Side-chain swaps in a minibinder against NADPH-dependent FMN reductase-like domain-containing protein

Target, the NADPH-dependent FMN reductase-like domain-containing protein from Pseudomonadota (possibly one domain of it): MAEPAPRCLLVVWHSLTGATAAAVDALCAGAREQGGDGLQVRAVPARDAGAADVLACDALVLATPETLGSISGLMKDFLDRSYYPLLDQCPGLPLGLVVVAGSDGEPTVQQLGRVATGLRWRQVCAPLRLCTRAQSMQAILAPKQLSAQQQAQAHEWGATLGAGLVLGVF

Starting minibinder: SPKELVDEAEREDIASIESFIAFLRKLMAAARALGAGSPRSLRLERKIRKLGREQGRDPRAAHDLIEELRQ

This is the structural model for those sequences.
């Protein structure tokens, strides 16, 4: 008679040029599609997120652009503000990583992996790594866009997480 | 069709958590194709969720569920 509370997927994100925001929109749509009424998806900008948000979720996604080979400044700020309040508080928290880069993204994935180890979070799927690859100065300076295929990739990635949560896999 | 969806699910290599979730998603689609919202579909969906919570520890449960979906 009482329905169980929906599982909560928290997406903490930062975007500089729009591409990471587009990936977040797509992955949230995929997760909602698979999760239906069993899933609440909360997308919170990194500047507005804190440890209390993390402690209230059932799974976490960190979505950041790669800037200068690393986690973006506002994502790092969120992690720095959250480290001591979260230490030893959520071991095993399911984690997904999203990195949007020009041409690489792997250094940022590794950096986030070290954070996950320190907080004892559990990566439950392969990181989503998307490269935008600007070809001209006009493309470099323009707002970045994801291709339809990249949006579909993010959508399917989010669907996998949403399904995993509502089917009890994590 | 439900039979085609079950055949696709059986071909999943469930060596990773992603492929296990893909397997379960295909089973859910097969169950719903038998009549979404029907008592049969809802019963099968509950069994699929149980298989997910148990993370496939009992391979007989997966086999029995596949055979049930084929009928």
């Amino acid at each position: 008679m009482a329905e169980p509370a929906p599982r909560c997927l928290l997406v903490v994100w930062h975007s500089l040029t729009g591409a990471t925001a587009a990936a977040v929109d797509a992955l949230c749509a995929g997760a909602r599609e698979q999760g239906g009424d069993g899933l609440q998806v909360r997308a919170v900008p990194a500047r507005d997120a804190g440890a209390a948000d993390v402690l209230a979720c059932d799974a976490l996604v960190l979505a950041t652009p790669e800037t200068l080979g690393s986690i973006s400044g506002l994502m790092k700020d969120f992690l720095d503000r959250s480290y001591y309040p979260l230490l030893d508080q959520c071991p095993g928290l399911p984690l997904g990583l999203v990195v949007v880069a020009g041409s690489d993204g792997e250094p940022t994935v590794q950096q986030l992996g070290r954070v996950a180890t320190g907080l004892r979070w559990r990566q439950v799927c392969a990181p989503l790594r998307l490269c935008t690859r600007a070809q001209s100065m006009q493309a470099i300076l323009a707002p970045k866009q994801l291709s339809a295929q990249q949006q579909a990739q993010a959508h399917e990635w989010g669907a996998t997480l949403g399904a995993g949560l509502v089917l009890g896999v994590f | 069709s439900p039979k085609e969806l079950v055949d696709e699910a059986e071909r999943e290599d469930i060596a990773s958590i992603e492929s296990f979730i893909a397997f379960l998603r295909k089973l859910m689609a097969a169950a719903r194709a038998l009549g979404a919202g029907s008592p049969r579909s809802l019963r099968l969906e509950r069994k699929i969720r149980k298989l997910g919570r148990e993370q496939g520890r009992d391979p007989r449960a997966a086999h029995d569920l596949i055979e049930e979906l084929r009928q």

Every structure and outcome here is computed, and none was measured experimentally.

1. Does E18M/G52N hurt or help binding to the target? Prediction: It hurts, so the starting sequence remains the working design. In binder helix 1, E18 lies against target C125 and hydrogen bonds to the backbone of A126; methionine touches both but cannot keep that bond. In helix 2, N52 adds a hydrogen bond to the backbone of target L167 and contact with V169. These gains apparently fail to compensate, though neither swap can be blamed alone.

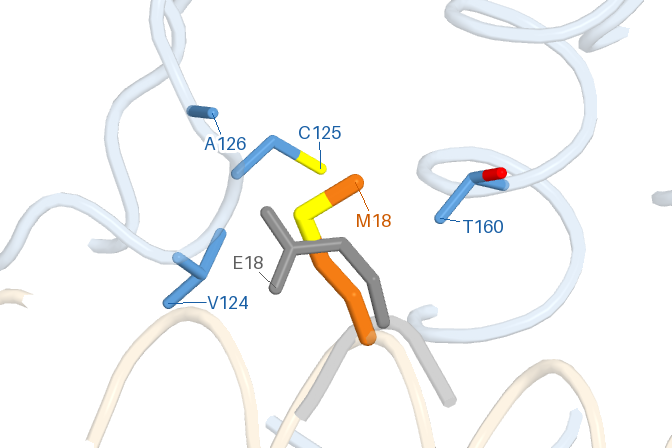
Binder swap E18M, with the old side chain gray, the new one orange, and target V124, C125, A126 and T160 blue. Only one of the repeated predictions is pictured each time, with dashes for its possible hydrogen bonds; the discussion ignores those that don't recur across predictions.

2. Can I make R25I without losing binding? Prediction: No, binding likely drops. R25, in binder helix 1, rests against target Q34 and A163, hydrogen bonds to Q34 and forms a salt bridge with E156. Isoleucine preserves the packing but has no charged, polar tip. Losing the hydrogen bond and salt bridge probably explains the drop.

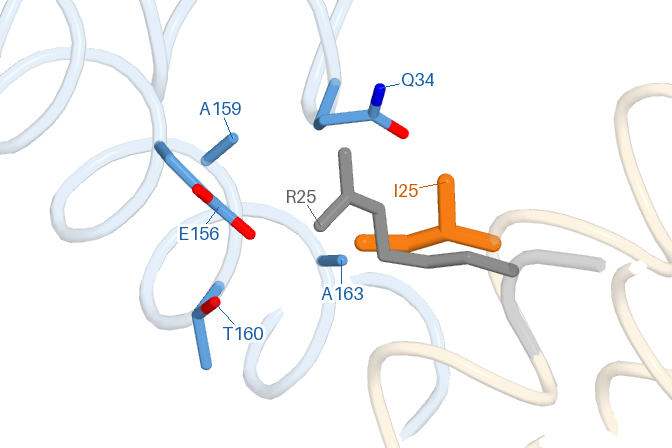
Binder swap R25I with target Q34, E156, A159, T160 and A163.

3. Does binding rise after P2H/E67M? Prediction: Yes, it rises, and both swaps enter the working design. Binder position 2 has no lasting target contact before or after. In helix 2, M67 reaches target T117 and R120, whereas glutamate had no steady partner. Binder I14 also settles against target Q123 and C125, and binder R60 bonds to the backbone of target P91, although binder I17 leaves target V169. The broader interface may explain the gain, but the pair does not reveal which swap is responsible.

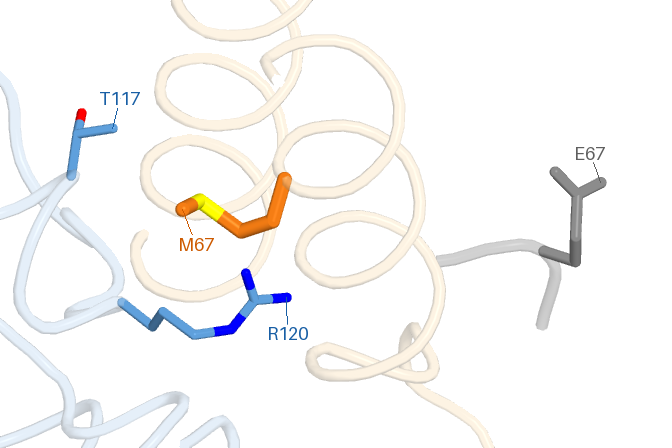
Binder swap E67M with target T117 and R120, the old binder overlaid on the new pose.

4. Is binding worse or better with I14W? Prediction: Worse. In binder helix 1, tryptophan keeps the contacts of I14 with target Q123 and C125 and extends to A126 and P127. However, binder I17 separates from target V124 and F170, and binder R60 loses its bond to target P91. The large ring may unsettle the surrounding fit, a cost that a hydrogen bond from binder Q55 to the backbone of target V169 does not seem to repay.

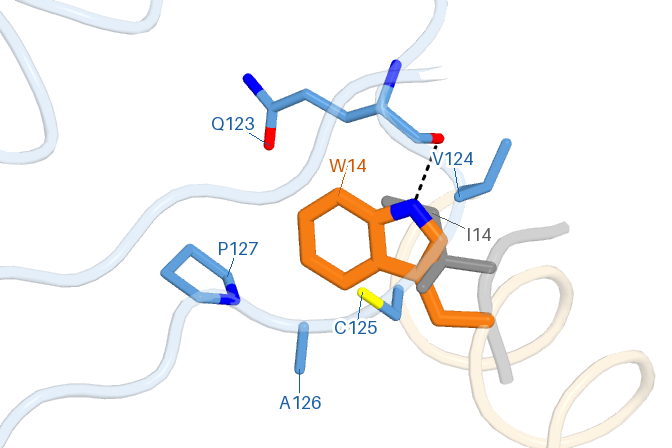
Binder swap I14W with target Q123, V124, C125, A126 and P127.

5. Does I14L hurt or help binding? Prediction: It hurts. Leucine still meets target Q123 and C125 and adds V124, while binder H63 loses its hydrogen bond to the backbone of target R120. The two side chains are the same size, so their different branching may matter, but the contacts give no firm explanation.

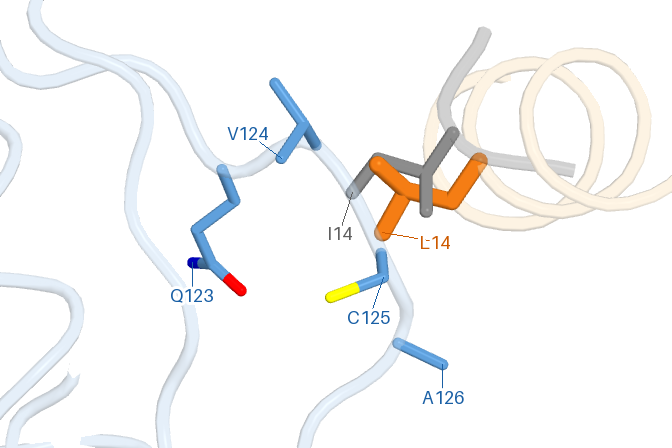
Binder swap I14L with target Q123, V124, C125 and A126.

6. Can I order E18Y without worrying about binding? Prediction: No, expect it to weaken. Tyrosine lies against target T160, giving up glutamate's contact with C125 and its hydrogen bond to the A126 backbone. Neighbouring binder I17 also loses target V124. Both replacements of E18 so far remove the backbone bond, which suggests that it is worth more than extra nonpolar surface.

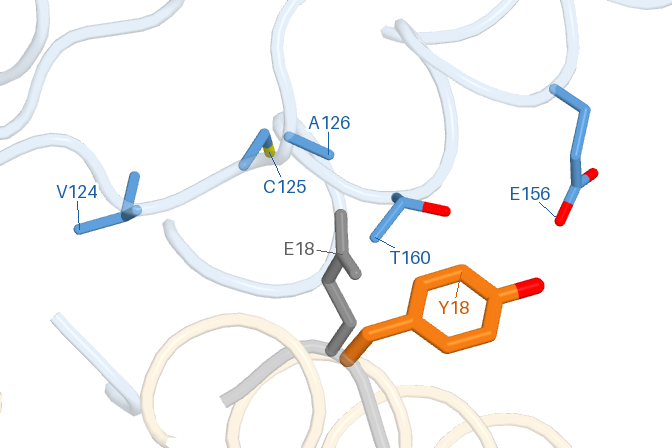
Binder swap E18Y with target V124, C125, A126, E156 and T160.

7. Does binding rise after G52A? Prediction: No, it falls. G52, in binder helix 2, only grazes target L167, G168 and V169. The added methyl group meets L167, while binder I17 trades target V124 for V169 and binder I14 comes away from target Q123 and C125. Binder Q55 bonds to the backbone of target V169. Alanine generally suits helices, but here glycine may let the binder sit in a more favorable position.

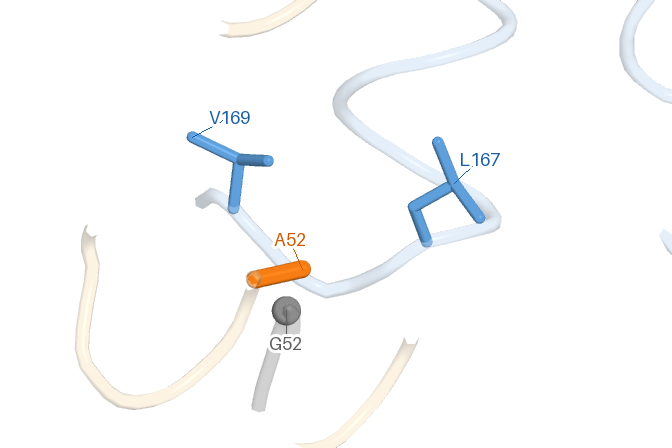
Binder swap G52A with target L167 and V169.

8. Is binding worse or better with L24F/R25H? Prediction: Much worse. In helix 1 of the working design, L24 leans on target L167 and R25 engages target Q34, A163 and E156. The variant cannot be placed reliably on the target, so its contacts are unknown. Phenylalanine is bulkier than leucine, and histidine is shorter than arginine and mostly uncharged, so either swap could contribute.

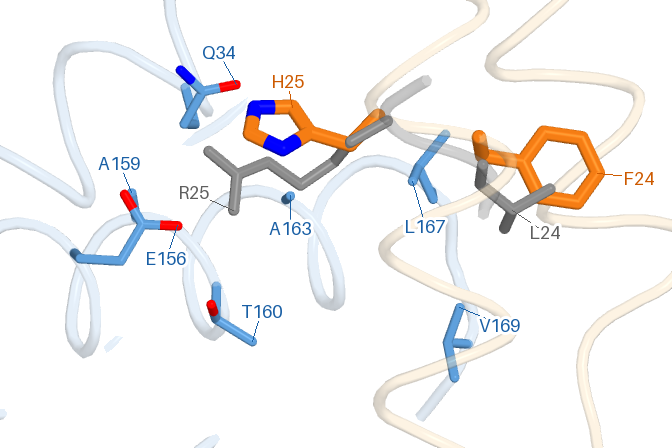
Binder swaps L24F/R25H with target Q34, E156, A163, L167 and V169 among the residues drawn.

9. Does L24K hurt or help binding? Prediction: It hurts badly. Lysine still touches target L167, hydrogen bonds to its backbone and reaches V169. Further along the helix, though, binder I14 loses target Q123 and C125, and binder I17 loses target F170. Placing a charge beside nonpolar side chains probably costs more in lost hydration than the new bond returns, and the loosened packing may add to the damage.

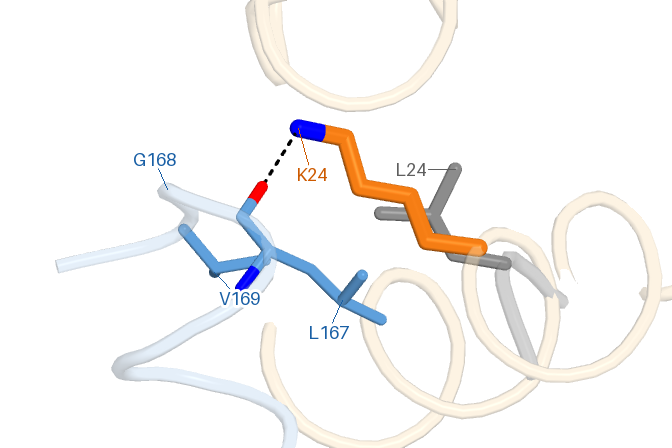
Binder swap L24K with target L167, G168 and V169.

10. Can I make I17V/R25A without losing binding? Prediction: No, binding likely drops sharply. Both swaps shorten side chains in binder helix 1. V17 keeps target F170 but no longer reaches V124. Binder A25 merely brushes target L167, with none of arginine's hold on Q34, A163 and E156. The binder shifts, bringing its R53 against target G168 while its I14 and E18 leave target C125. The earlier R25I variant makes arginine's removal a likely contributor, but I17V may share the cost.

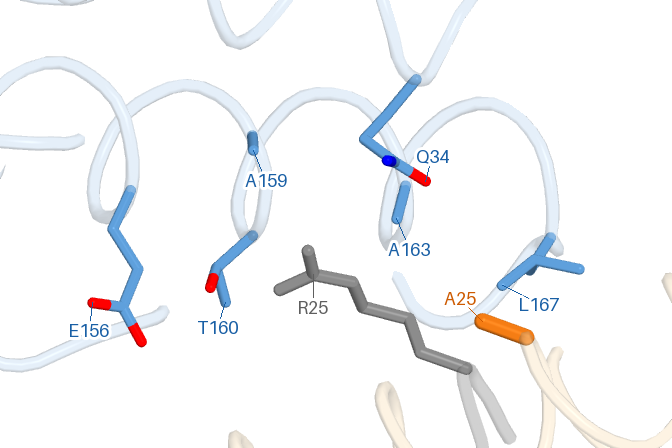
Binder swap R25A with target Q34, E156, A159, T160, A163 and L167.

11. Does binding rise after I14F/M67E? Prediction: No, it stays about level, and the working design keeps I14 and M67. Neither new side chain holds a steady contact, so position 14 gives up target Q123 and C125, and position 67 gives up target T117 and R120. Binder R60 and H63 lose their bonds to the target backbone, while binder I17 and Q55 engage target V169. The contacts do not readily explain the even result, which suggests that neither I14 nor M67 is indispensable.

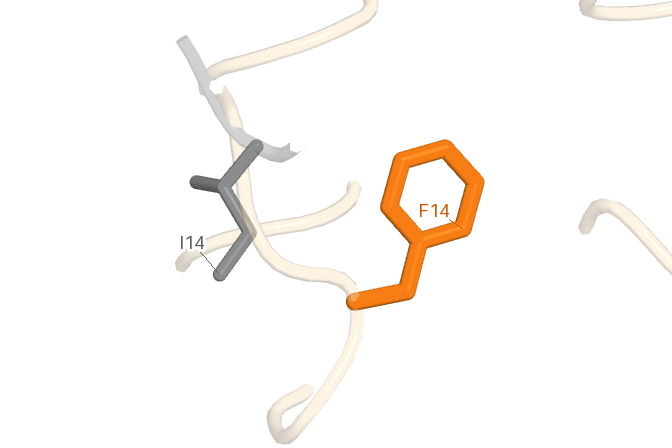
Binder swap I14F, the old binder overlaid on the new pose, with no target residue near enough to draw.

12. Is binding worse or better with P59F? Prediction: Better, and F59 joins the working design. P59, in binder helix 2, only skims target R122 and V169. Phenylalanine sits against V169, which binder F20 and I21 also contact from helix 1. Covering this nonpolar residue from both helices plausibly helps, and removing a proline may steady the helix. The gain comes even though binder H63 loses its backbone bond to target R120 and binder M67 leaves target T117.

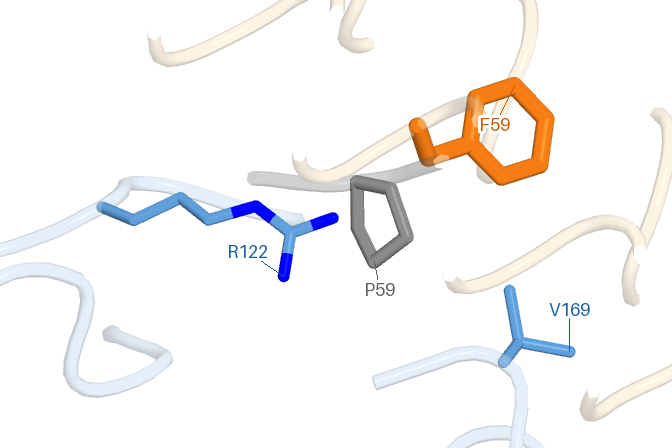
Binder swap P59F with target R122 and V169.

13. Does I21L/R25L hurt or help binding? Prediction: It hurts. I21, in binder helix 1, nestles among target T160, A163, G164, V169 and F170, and leucine keeps all but V169. Binder L25 retains target A163 but loses Q34 and the salt bridge to E156. Binder M28 also leaves target L167, while binder M67 meets target R120. The missing polar interactions echo R25I and may be enough to explain the result, leaving the effect of I21L uncertain.

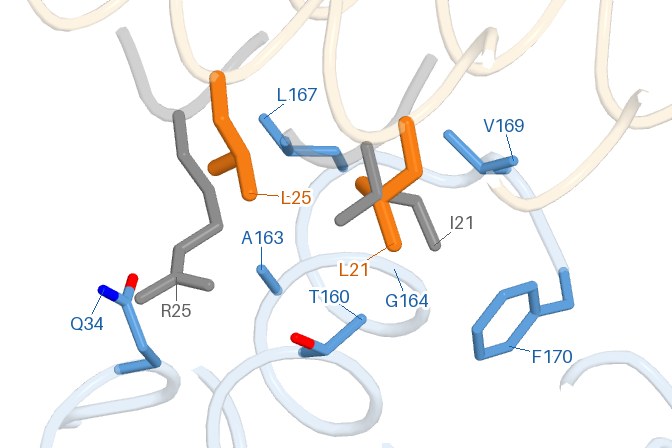
Binder swaps I21L/R25L with target Q34, T160, A163, G164, L167, V169 and F170.

14. Can I order R25W without worrying about binding? Prediction: No, binding probably declines. Tryptophan preserves the hydrogen bond to target Q34 and the packing against Q34 and A163. It also reaches target L167, which binder M28 no longer touches. Being neutral, it cannot form the salt bridge with target E156, which points to arginine's charge as an important part of its contribution.

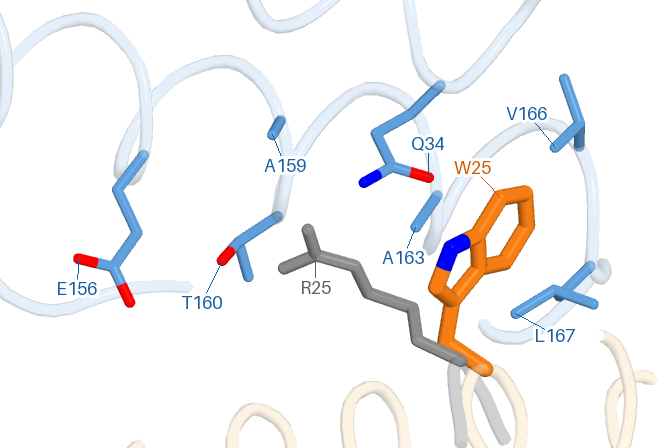
Binder swap R25W with target Q34, E156, A159, T160, A163, V166 and L167.

15. Does binding rise after G52H? Prediction: No, it falls. Where glycine made only glancing contact, histidine presses against target G168 and hydrogen bonds to its backbone. Nothing is lost elsewhere, so the contacts do not explain the decline. Taken with G52A, it suggests that binder helix 2 has little room for a side chain beside this target loop.

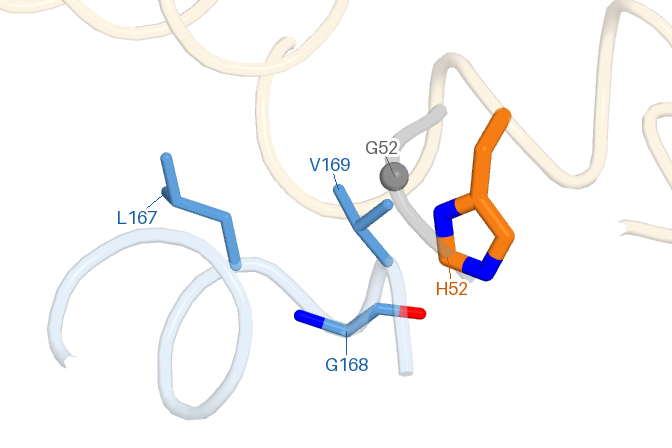
Binder swap G52H with target L167, G168 and V169.

16. Is binding worse or better with L24Y? Prediction: Worse. Binder L24 rests on target L167, whereas tyrosine contacts V169 instead. The longer, rigid ring with its polar hydroxyl seems to suit this spot less well. A preference for a compact, nonpolar side chain would also fit the variants carrying lysine and phenylalanine here.

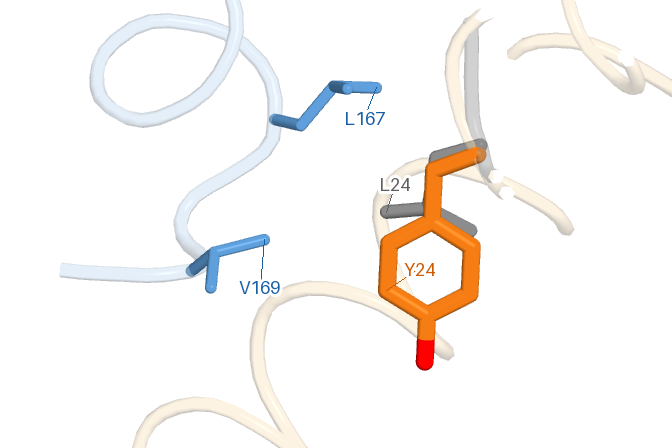
Binder swap L24Y with target L167 and V169.

17. Can I make S38T without losing binding? Prediction: Yes, binding should hold roughly steady. Position 38 lies in a binder loop, and neither serine nor threonine stays in contact with the target. The extra methyl group presumably has little to act on, and the working design keeps S38.

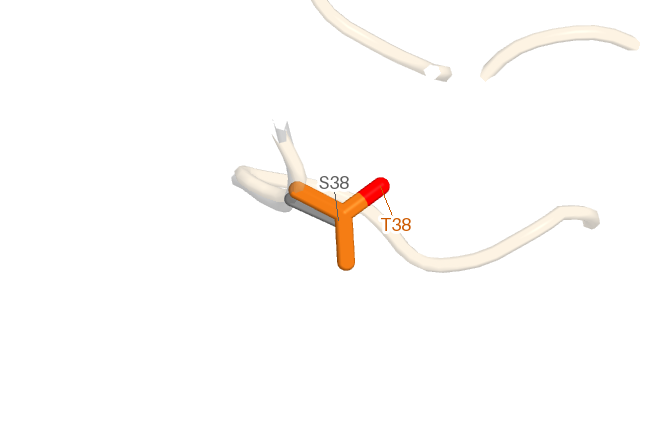
Binder swap S38T, with no target residue near enough to draw.

The best design overall carries P2H/P59F/E67M, has a confidently modelled interface, and is predicted to bind far better than the start: SHKELVDEAEREDIASIESFIAFLRKLMAAARALGAGSPRSLRLERKIRKLGREQGRDFRAAHDLIMELRQ

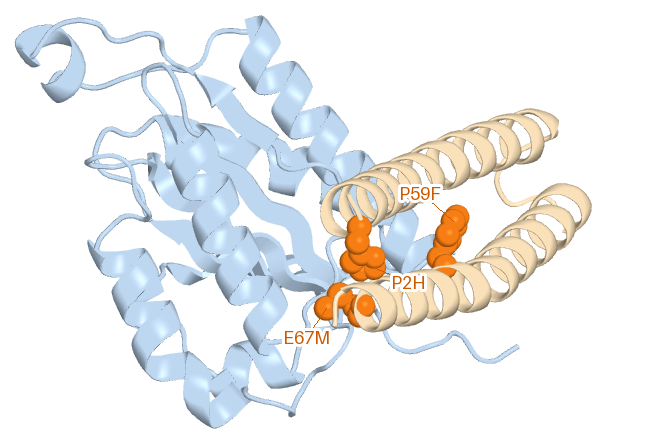
The whole final complex, with the target pale blue, the binder pale orange, and side chains that differ from the start as orange spheres.

The predictions favor a binder that covers the largely nonpolar target surface from T160 to F170 with well-fitted hydrophobic side chains. On binder helix 1, I21 sits at the centre of that surface, I17 meets target V124 and F170, F20 meets target V169, and L24 and M28 cover target L167. On helix 2, R49 also lies against target L167, and phenylalanine is favored over proline at 59, facing target V169.

Around this core, the predictions favor specific polar partners: arginine at binder position 25 for target Q34 and E156, and glutamate at 18 for the backbone of target A126. Binder R60 and H63 rest against target R122, with R60 also bonding to the backbone of target P91. Isoleucine is preferred to leucine or tryptophan at binder position 14, although its contact appears dispensable. Binder H2 and M67 are favored as a pair, but neither has a steady target contact in the final model.

The predictions argue against neutral replacements for binder R25, lysine or an aromatic ring at 24, trading the hydrogen bond at 18 for bulk, and anything larger than glycine at 52. They favor preserving the fit of both helices over adding local contacts, since several variants gain contacts at the swapped position and are still expected to bind less well.